# Side-chain substitutions in an Fv against a bacterial glutaredoxin domain

The antibody Fv studied here covers a surface made mostly of loops on a bacterial glutaredoxin domain-containing protein. At its center runs a stretch of exposed backbone and hydrophobic side chains, with acidic residues to one side and a helix end to the other. All structures and binding effects below are computational predictions, with no experimental measurement behind them.

Target sequence: MSELLYITAEDCHLCEHSRTVLDQLGIERRELNVDSDDAMALAARGIPLSFLPVLTDGERVFAYGRFSAKRLAAELGIS

Starting Fv: VH: QVQLVESGGGVVQPGGSLRLSCAASGFTFSENNMHWVRQVPGKGLEWVAIIQKNGDFIYYADSVQGRFTISRDNSKKTLFLRMNSLRAEDTAVYYCAKAEVGLPAMDYWGQGTLVTVSS VL: DIQMTQSPSTLSASVGDRVTITCRASQGISKKLAWYQQKPGKAPKLLIYKASSLQSGVPSRFSGSGSGTEFTLTITSLQPEDFATYYCQQYFYGYTFGQGTKVEIK

Folding the sequences together gives this model.
């Protein structure tokens, strides 16, 4: 399974809420600032980064904005 | 040559529905995120919606959330906007636009299709 | 929502003038800003992205600057084809356009 990436920014009011959802579900991820070189590489691959936060593996977007624990668990196949 | 051609505009009554299409050619449609942007005649631009190339990411302006649905068919190289519960303030020219791969801005736009919502 | 305010709303200028248009964001947007040109009856055309990067095919008399909340578009020697309406657009959170600046012949 590819590494999960959690893209955030300073002044991102939804990022703290959605981080709590990730923690509740025990989702391992690497957190990236939207202005980082790694995040710019995601944008170059077509991952939209104008509605943060975003959870992606670099190909698929699993969640964005205000995460729902129920929707995200279903999207990632977590019981 | 990149071409984006909108169609499906017309006159509709308030509360009505309309489906816009955007036919794409001259680029690999399946590699580009796509947008709808609208402009009231003689006024400024208002972003409406985005859909990611693979459909995983879809987002709407607050003004249309819950009423409009963006979708795409990559095999037919077509972008869609289904508009329900139309209001007078939805009257505008609707443009489809592509985001350049690696650029978050909208680099090519269609010529637009006029939607008029009136009694 | 991030609001974008352009100034001036209308600008009268002569061919050869240096023209400056300002765009102000209601909160910091880093350099996540684009500029578009729109001529009557035409779709917008991208000029600048990332606040200062010139889109391919755009003349070098166009330049952009700024970061955070305040941005400028400058045309160093206005040409007849530059009379148009200019829009800034942020893409830091959502996609919000400024209200436009119309550049007219003096």
């Amino acid at each position: 399974m590819s590494e999960l990436l959690y893209i955030t920014a300073e002044d991102c009011h939804l990022c703290e809420h959605s981080r709590t959802v990730l923690d509740q579900l025990g989702i391992e991820r690497r957190e990236l600032n939207v202005d980082s070189d790694d995040a710019m590489a995601l944008a170059a691959r077509g991952i939209p980064l104008s509605f943060l936060p975003v959870l992606t593996d670099g190909e698929r977007v699993f969640a964005y904005g205000r995460f729902s624990a129920k929707r995200l668990a279903a999207e990632l196949g977590i019981s | 040559q990149v071409q984006l051609v909108e169609s499906g505009g017309g006159v509709v009554q308030p509360g009505g529905s309309l489906r816009l299409s955007c036919a794409a050619s001259g680029f690999t449609f399946s590699e580009n995120n796509m947008h709808w942007v609208r402009q009231v005649p003689g006024k400024g631009l208002e972003w409406v919606a985005i859909i990611q190339k693979n459909g995983d990411f879809i987002y709407y302006a607050d003004s249309v959330q819950g009423r409009f649905t963006i979708s795409r068919d990559n095999s037919k190289k077509t972008l869609f906007l289904r508009m329900n519960s139309l209001r007078a303030e939805d009257t505008a020219v609707y443009y489809c636009a592509k985001a350049e791969v690696g650029l978050p801005a909208m680099d090519y736009w269609g010529q637009g299709t006029l939607v008029t919502v009136s009694s | 929502d991030i609001q974008m305010t352009q100034s001036p709303s209308t600008l009268s200028a002569s061919v050869g003038d240096r023209v400056t248009i300002t765009c102000r964001a209601s909160q910091g947007i880093s350099k996540k800003l684009a500029w578009y040109q729109q001529k009557p009856g035409k779709a917008p055309k991208l000029l600048i992205y990332k606040a200062s990067s010139l889109q391919s095919g755009v003349p070098s008399r166009f330049s952009g600057s700024g970061s955070g909340t305040e941005f400028t578009l400058t045309i160093t020697s206005l040409q007849p084809e530059d009379f148009a309406t200019y829009y800034c657009q942020q893409y830091f959170y959502g996609y919000t356009f400024g209200q436009g600046t119309k550049v007219e012949i003096k």

Residues are numbered sequentially along each chain, and those of the antibody are marked VH or VL. In the starting model, VH meets the target's Arg45, Gly46, Pro48 and Tyr64, VL meets Ala9, Asp35 and Ser50, and both reach Phe51. Each mutant is compared with the parent, the best design up to that point.

## 1. VL K32R

VL Lys32, in CDR-L1, forms a salt bridge with target Asp35. Replacing it with arginine is expected to help, and this mutant becomes the parent.

VL Arg32 lies against target Val34 and hydrogen-bonds to the backbone of Leu49. Its long, flat guanidinium group probably suits a site that combines a nonpolar patch with a free carbonyl. The Asp35 salt bridge is absent here but returns in later models. Across the interface, CDR-H2 gains packing with target Gly46, Phe51 and Val61 while losing Glu59 and Arg60, so the benefit may not be entirely local.

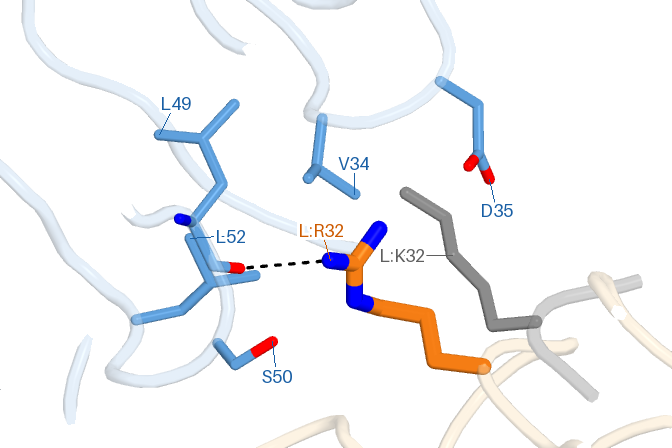
VL K32R near target Val34, Asp35 and Leu49, with the old side chain in gray, the new one in orange and target residues in blue. The close-ups each come from a single predicted structure, whose polar contacts are dashed; the discussion ignores those that don't recur across predictions.

## 2. VL G94S

VL Gly94, in CDR-L3, shares a backbone-to-backbone hydrogen bond with target Ser50. With serine here, predicted binding is essentially unchanged, and the parent stays.

The same bond forms and the hydroxyl finds no partner. A main-chain contact can apparently tolerate a small side chain without profiting from it.

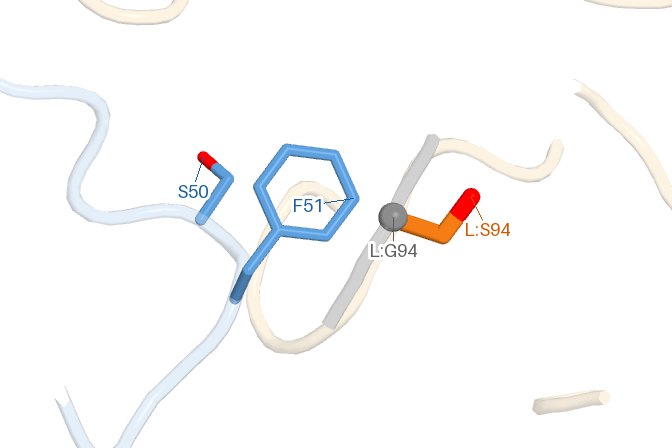
VL G94S beside target Ser50 and Phe51.

## 3. VL R32Y

This substitution puts tyrosine in place of VL Arg32, which touches target Val34 and the Leu49 backbone. The predicted effect is strongly negative, so arginine is retained.

VL Tyr32 contacts both Val34 and Asp35 and hydrogen-bonds to the latter, but the Leu49 bond is gone. Unlike lysine and arginine, it brings no positive charge to this acidic spot, which may explain much of the penalty.

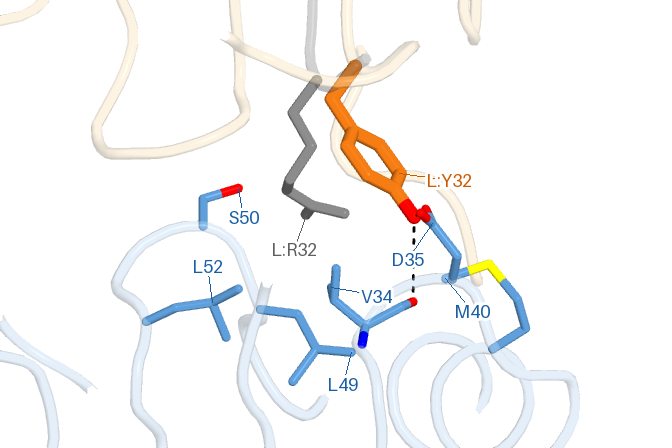
VL R32Y among target Val34, Asp35, Met40 and Leu49.

## 4. VH V101P

VH Val101, in CDR-H3, rests on target Ala44 near the end of a helix. Proline is expected to help, and it is carried forward.

VH Pro101 only grazes Ala43 and Ala44 in this model, but neighboring VH Gly102 gains a backbone hydrogen bond with Ala43. The proline ring restricts the main chain and plausibly holds the loop in a shape that fits the helix.

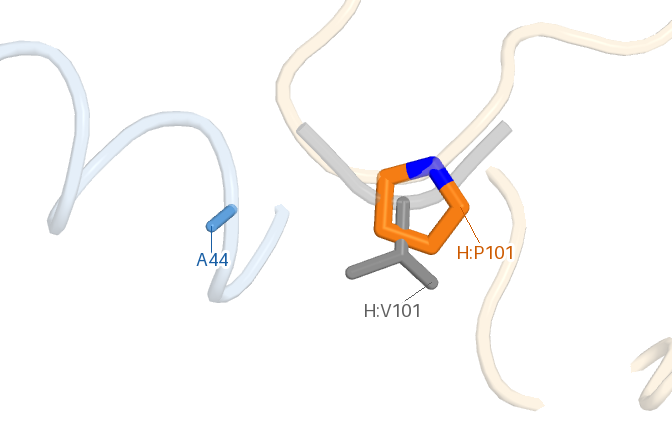
VH V101P next to target Ala44.

## 5. VH G102T

VH Gly102, now bonded through its backbone to target Ala43, is changed to threonine. The substitution is expected to hurt and is dropped.

VH Thr102 leans on target Met40 and Ala44 but loses the Ala43 bond. VH Asn33 also loses its bond to Gly46, and VH Lys53 switches from the Arg45 backbone to that of Ala44. A branched side chain seems to displace the loop and disturb the surrounding polar contacts.

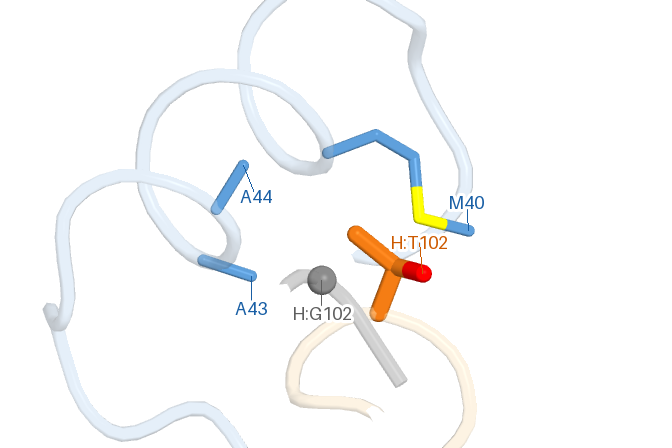
VH G102T with target Met40, Ala43 and Ala44.

## 6. VH G102R

Arginine, long and flexible, replaces the same VH glycine that bonds to target Ala43. Its predicted effect is negative, and the parent keeps glycine.

VH Arg102 touches Ala44, forms no salt bridge and gives up the Ala43 bond. Since an unbranched residue also costs this bond, the difficulty may lie in having a side chain here at all.

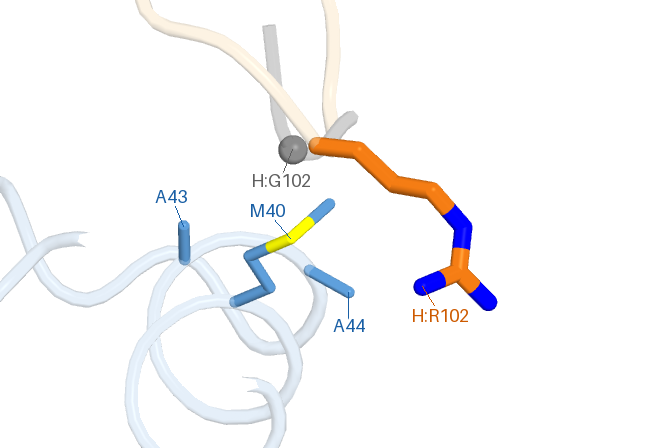
VH G102R with target Met40, Ala43 and Ala44.

## 7. VH P101I

VH Pro101, in light contact with target Ala43 and Ala44, becomes isoleucine. This is expected to hurt, so proline remains.

VH Ile101 sits against Ala44 much as valine did, and the bond between VH Gly102 and Ala43 disappears. Extra hydrophobic contact apparently cannot replace the influence of proline on loop shape.

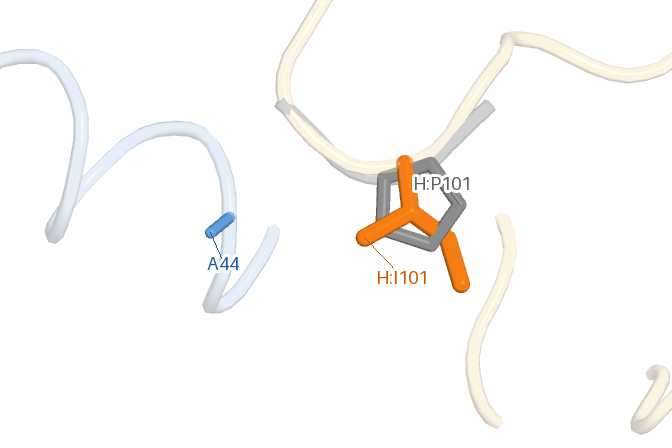
VH P101I next to target Ala44.

## 8. VL F92M

VL Phe92, in CDR-L3, contacts target Ala9. For methionine at this position the predicted effect is positive, and the mutant takes over as parent.

VL Met92 keeps Ala9, reaches Cys12 and Leu52, and forms a backbone-to-backbone hydrogen bond with Leu52. Next door, VL Tyr93 leaves target Phe51 and Gly65 and bonds to the His13 backbone. A slender, flexible side chain probably fits between these target loops better than a rigid ring, letting the main chains meet.

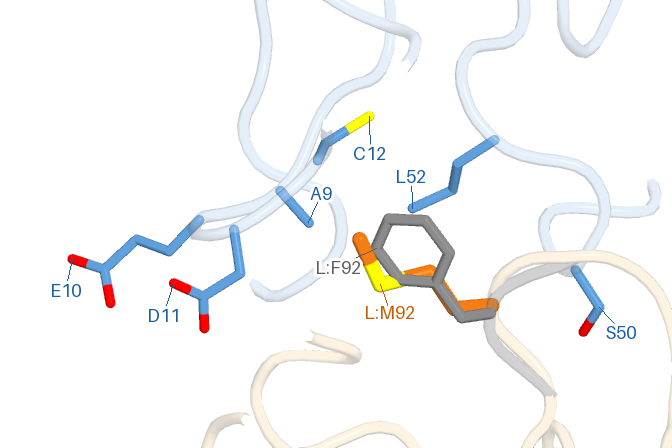
VL F92M among target Ala9, Cys12, Ser50 and Leu52.

## 9. VH G102N

Asparagine is placed at VH Gly102, the backbone partner of target Ala43. The change is expected to hurt and is not kept.

VH Asn102 contacts Met40 and bonds to the Ala44 backbone, as does VH Lys53. However, the Ala43 bond is lost, along with that between VH Asn33 and target Gly46. All three replacements of this glycine forfeit the Ala43 bond, suggesting that the close approach needs its small size or conformational freedom.

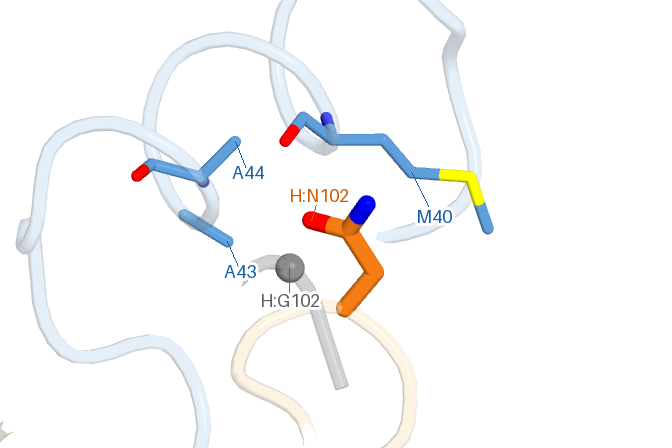
VH G102N with target Met40, Ala43 and Ala44.

## 10. VL Y91S

VL Tyr91 hydrogen-bonds to target Ser50 through its own backbone. Shrinking it to serine has a neutral predicted effect, leaving the parent in place.

The backbone bond survives without the ring. VL Arg32 trades its Asp35 salt bridge for a bond to Ser50, and VL Gln27 settles against His13. These shifts may roughly cancel.

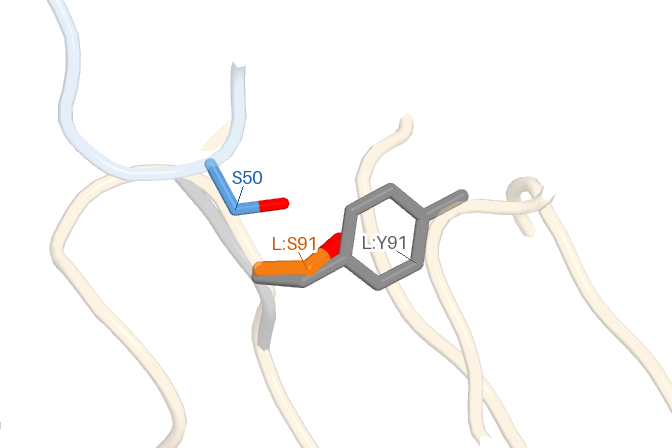
VL Y91S beside target Ser50.

## 11. VL Y93H

VL Tyr93 lies against target His13 and Leu14, bonding to both the side chain and backbone of His13. Histidine is expected neither to help nor to hurt, and tyrosine stays.

VL His93 keeps Leu14 and exchanges the His13 contacts for packing and a hydrogen bond with Leu52. The site seems to accommodate either polar aromatic ring.

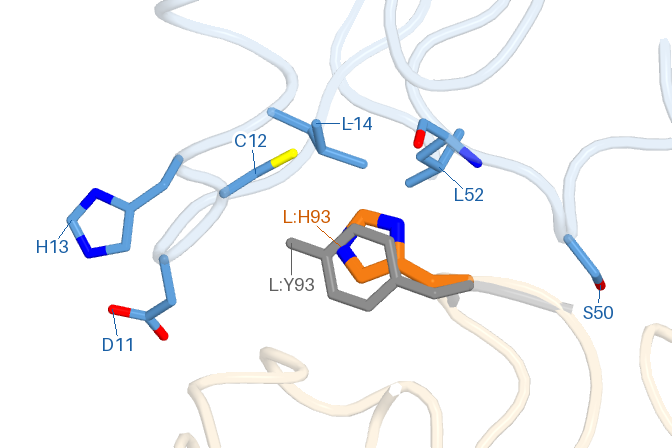
VL Y93H near target His13, Leu14 and Leu52.

## 12. VH P101L

In the current parent VH Pro101 rests on target Ala44, and here it becomes leucine. Little predicted difference results, so proline is retained.

VH Leu101 only brushes Ala44. The bond from VH Gly102 to Ala43 is lost, as is the packing of VH Lys53 with Gly46. The contacts do not explain why leucine is tolerated when isoleucine, in an earlier parent, was not. The Ala43 bond therefore cannot be the whole story.

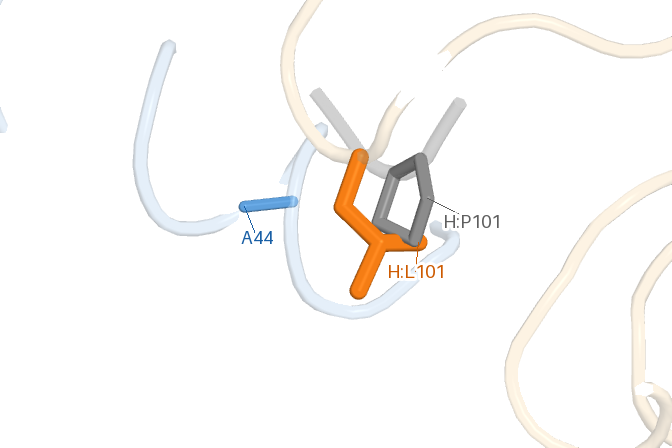
VH P101L next to target Ala44.

## 13. VH P104S

VH Pro104, further along CDR-H3, makes only marginal contact with target Ser50. Serine leaves predicted binding about where it was and is not adopted.

VH Ser104 is just as peripheral. Neither the ring nor a hydroxyl appears to matter much here.

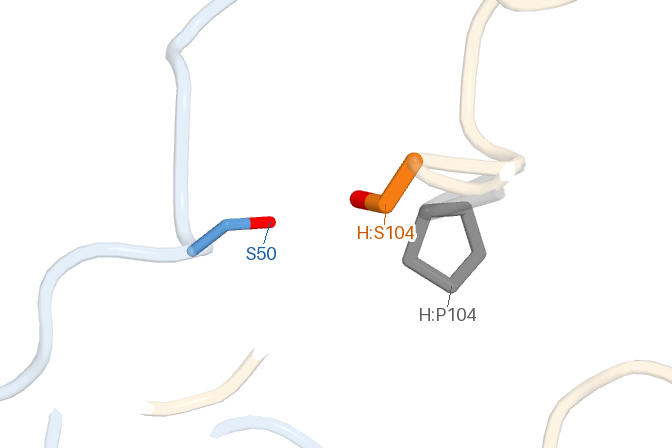
VH P104S near target Ser50.

## 14. VH Y59F

VH Tyr59, in CDR-H2, sits against target Phe51 and Tyr64. The predicted effect of phenylalanine is negligible, and the parent stands.

VH Phe59 preserves both contacts. The aromatic ring probably does the work, with the hydroxyl dispensable.

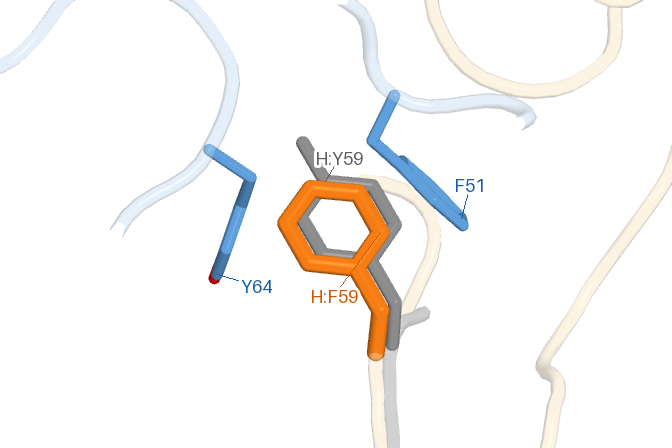
VH Y59F against target Phe51 and Tyr64.

## 15. VL S30F

VL Ser30, in CDR-L1, now only skims target Ala9, Glu10 and Asp11. Phenylalanine is expected to make no real difference, so serine stays.

VL Phe30 lies along Glu10 and Asp11 and bonds to Asp11 through its backbone. VL Gln27 gains packing with His13, while VL Met92 loses Ala9. An acidic rim likely offers little reward for a hydrophobic ring.

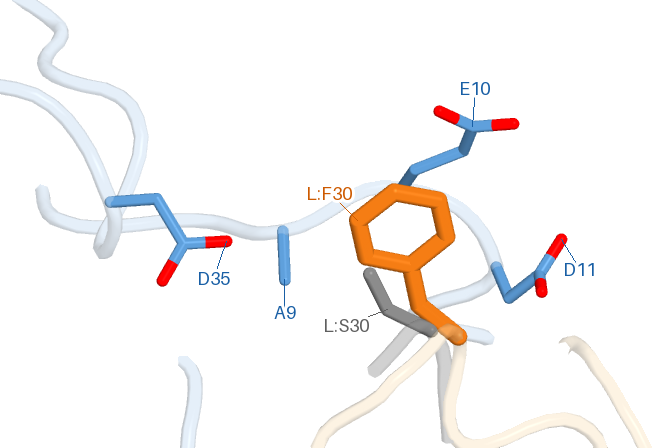
VL S30F near target Ala9, Glu10, Asp11 and Asp35.

## 16. VH Q52L

VH Gln52, in CDR-H2, bonds to the backbone of target Gly46 and touches Pro48. Leucine here is expected to hurt and is set aside.

VH Leu52 keeps Pro48, but its side chain cannot hydrogen-bond. The bonds from VH Asn33 to Gly46, VH Lys53 to Arg45 and VH Gly102 to Ala43 vanish too. New contacts of VH Lys53 with Ala44 and VH Pro101 with Ala43 do not compensate. The glutamine amide probably helps organize this whole polar network.

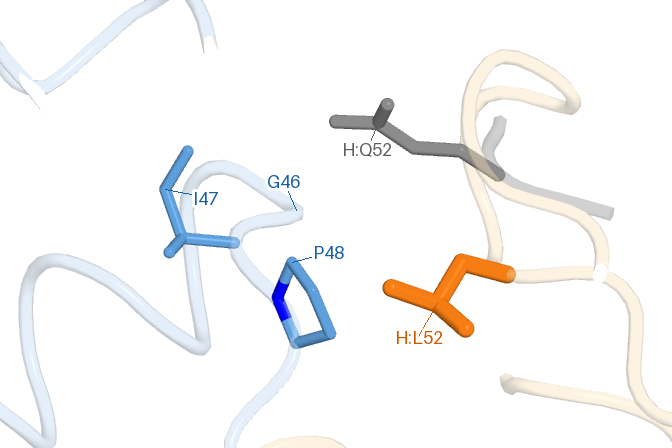
VH Q52L beside target Gly46, Ile47 and Pro48.

## The resulting design

The best design is mutant 8, which combines VL K32R, VH V101P and VL F92M. Its predicted binding is far better than that of the starting Fv, and its interface is modelled with confidence.

Final Fv: VH: QVQLVESGGGVVQPGGSLRLSCAASGFTFSENNMHWVRQVPGKGLEWVAIIQKNGDFIYYADSVQGRFTISRDNSKKTLFLRMNSLRAEDTAVYYCAKAEPGLPAMDYWGQGTLVTVSS VL: DIQMTQSPSTLSASVGDRVTITCRASQGISKRLAWYQQKPGKAPKLLIYKASSLQSGVPSRFSGSGSGTEFTLTITSLQPEDFATYYCQQYMYGYTFGQGTKVEIK

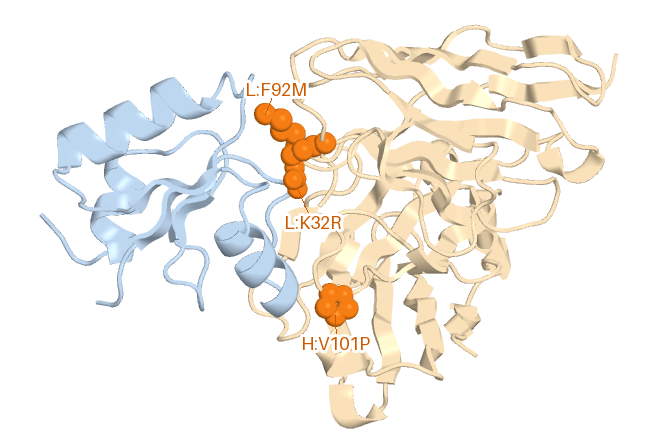
The final complex, with the target in pale blue, the Fv in pale orange and side chains that differ from the start as orange spheres.

## What this target wants from a binder

The predictions favor a binder that satisfies the exposed backbone from target Ala43 to Leu52. On the helix side, that means hydrogen-bonding side chains at VH Asn33, Gln52 and Lys53, with glycine at VH 102. Proline is favored at VH 101, although leucine does about as well.

On the light-chain side, they favor arginine at VL 32, bridging target Val34, Asp35 and Leu49, and a flexible hydrophobic methionine at VL 92, among Ala9, Cys12 and Leu52. VL 91 and 94 hold Ser50 through their backbones and allow some side-chain variation, while VL 93 accepts tyrosine or histidine beside Leu14.

Around target Phe51 and Tyr64, the models use aromatic rings at VH 57, VH 59 and VL 95, together with VH Ile50. Of these, only VH 59 is varied, and it needs no hydroxyl.

The predictions argue against tyrosine at VL 32, isoleucine at VH 101, added bulk at VH 102 and loss of the amide at VH 52. Extra side-chain contact is seldom favored when it costs a hydrogen bond to the target's backbone.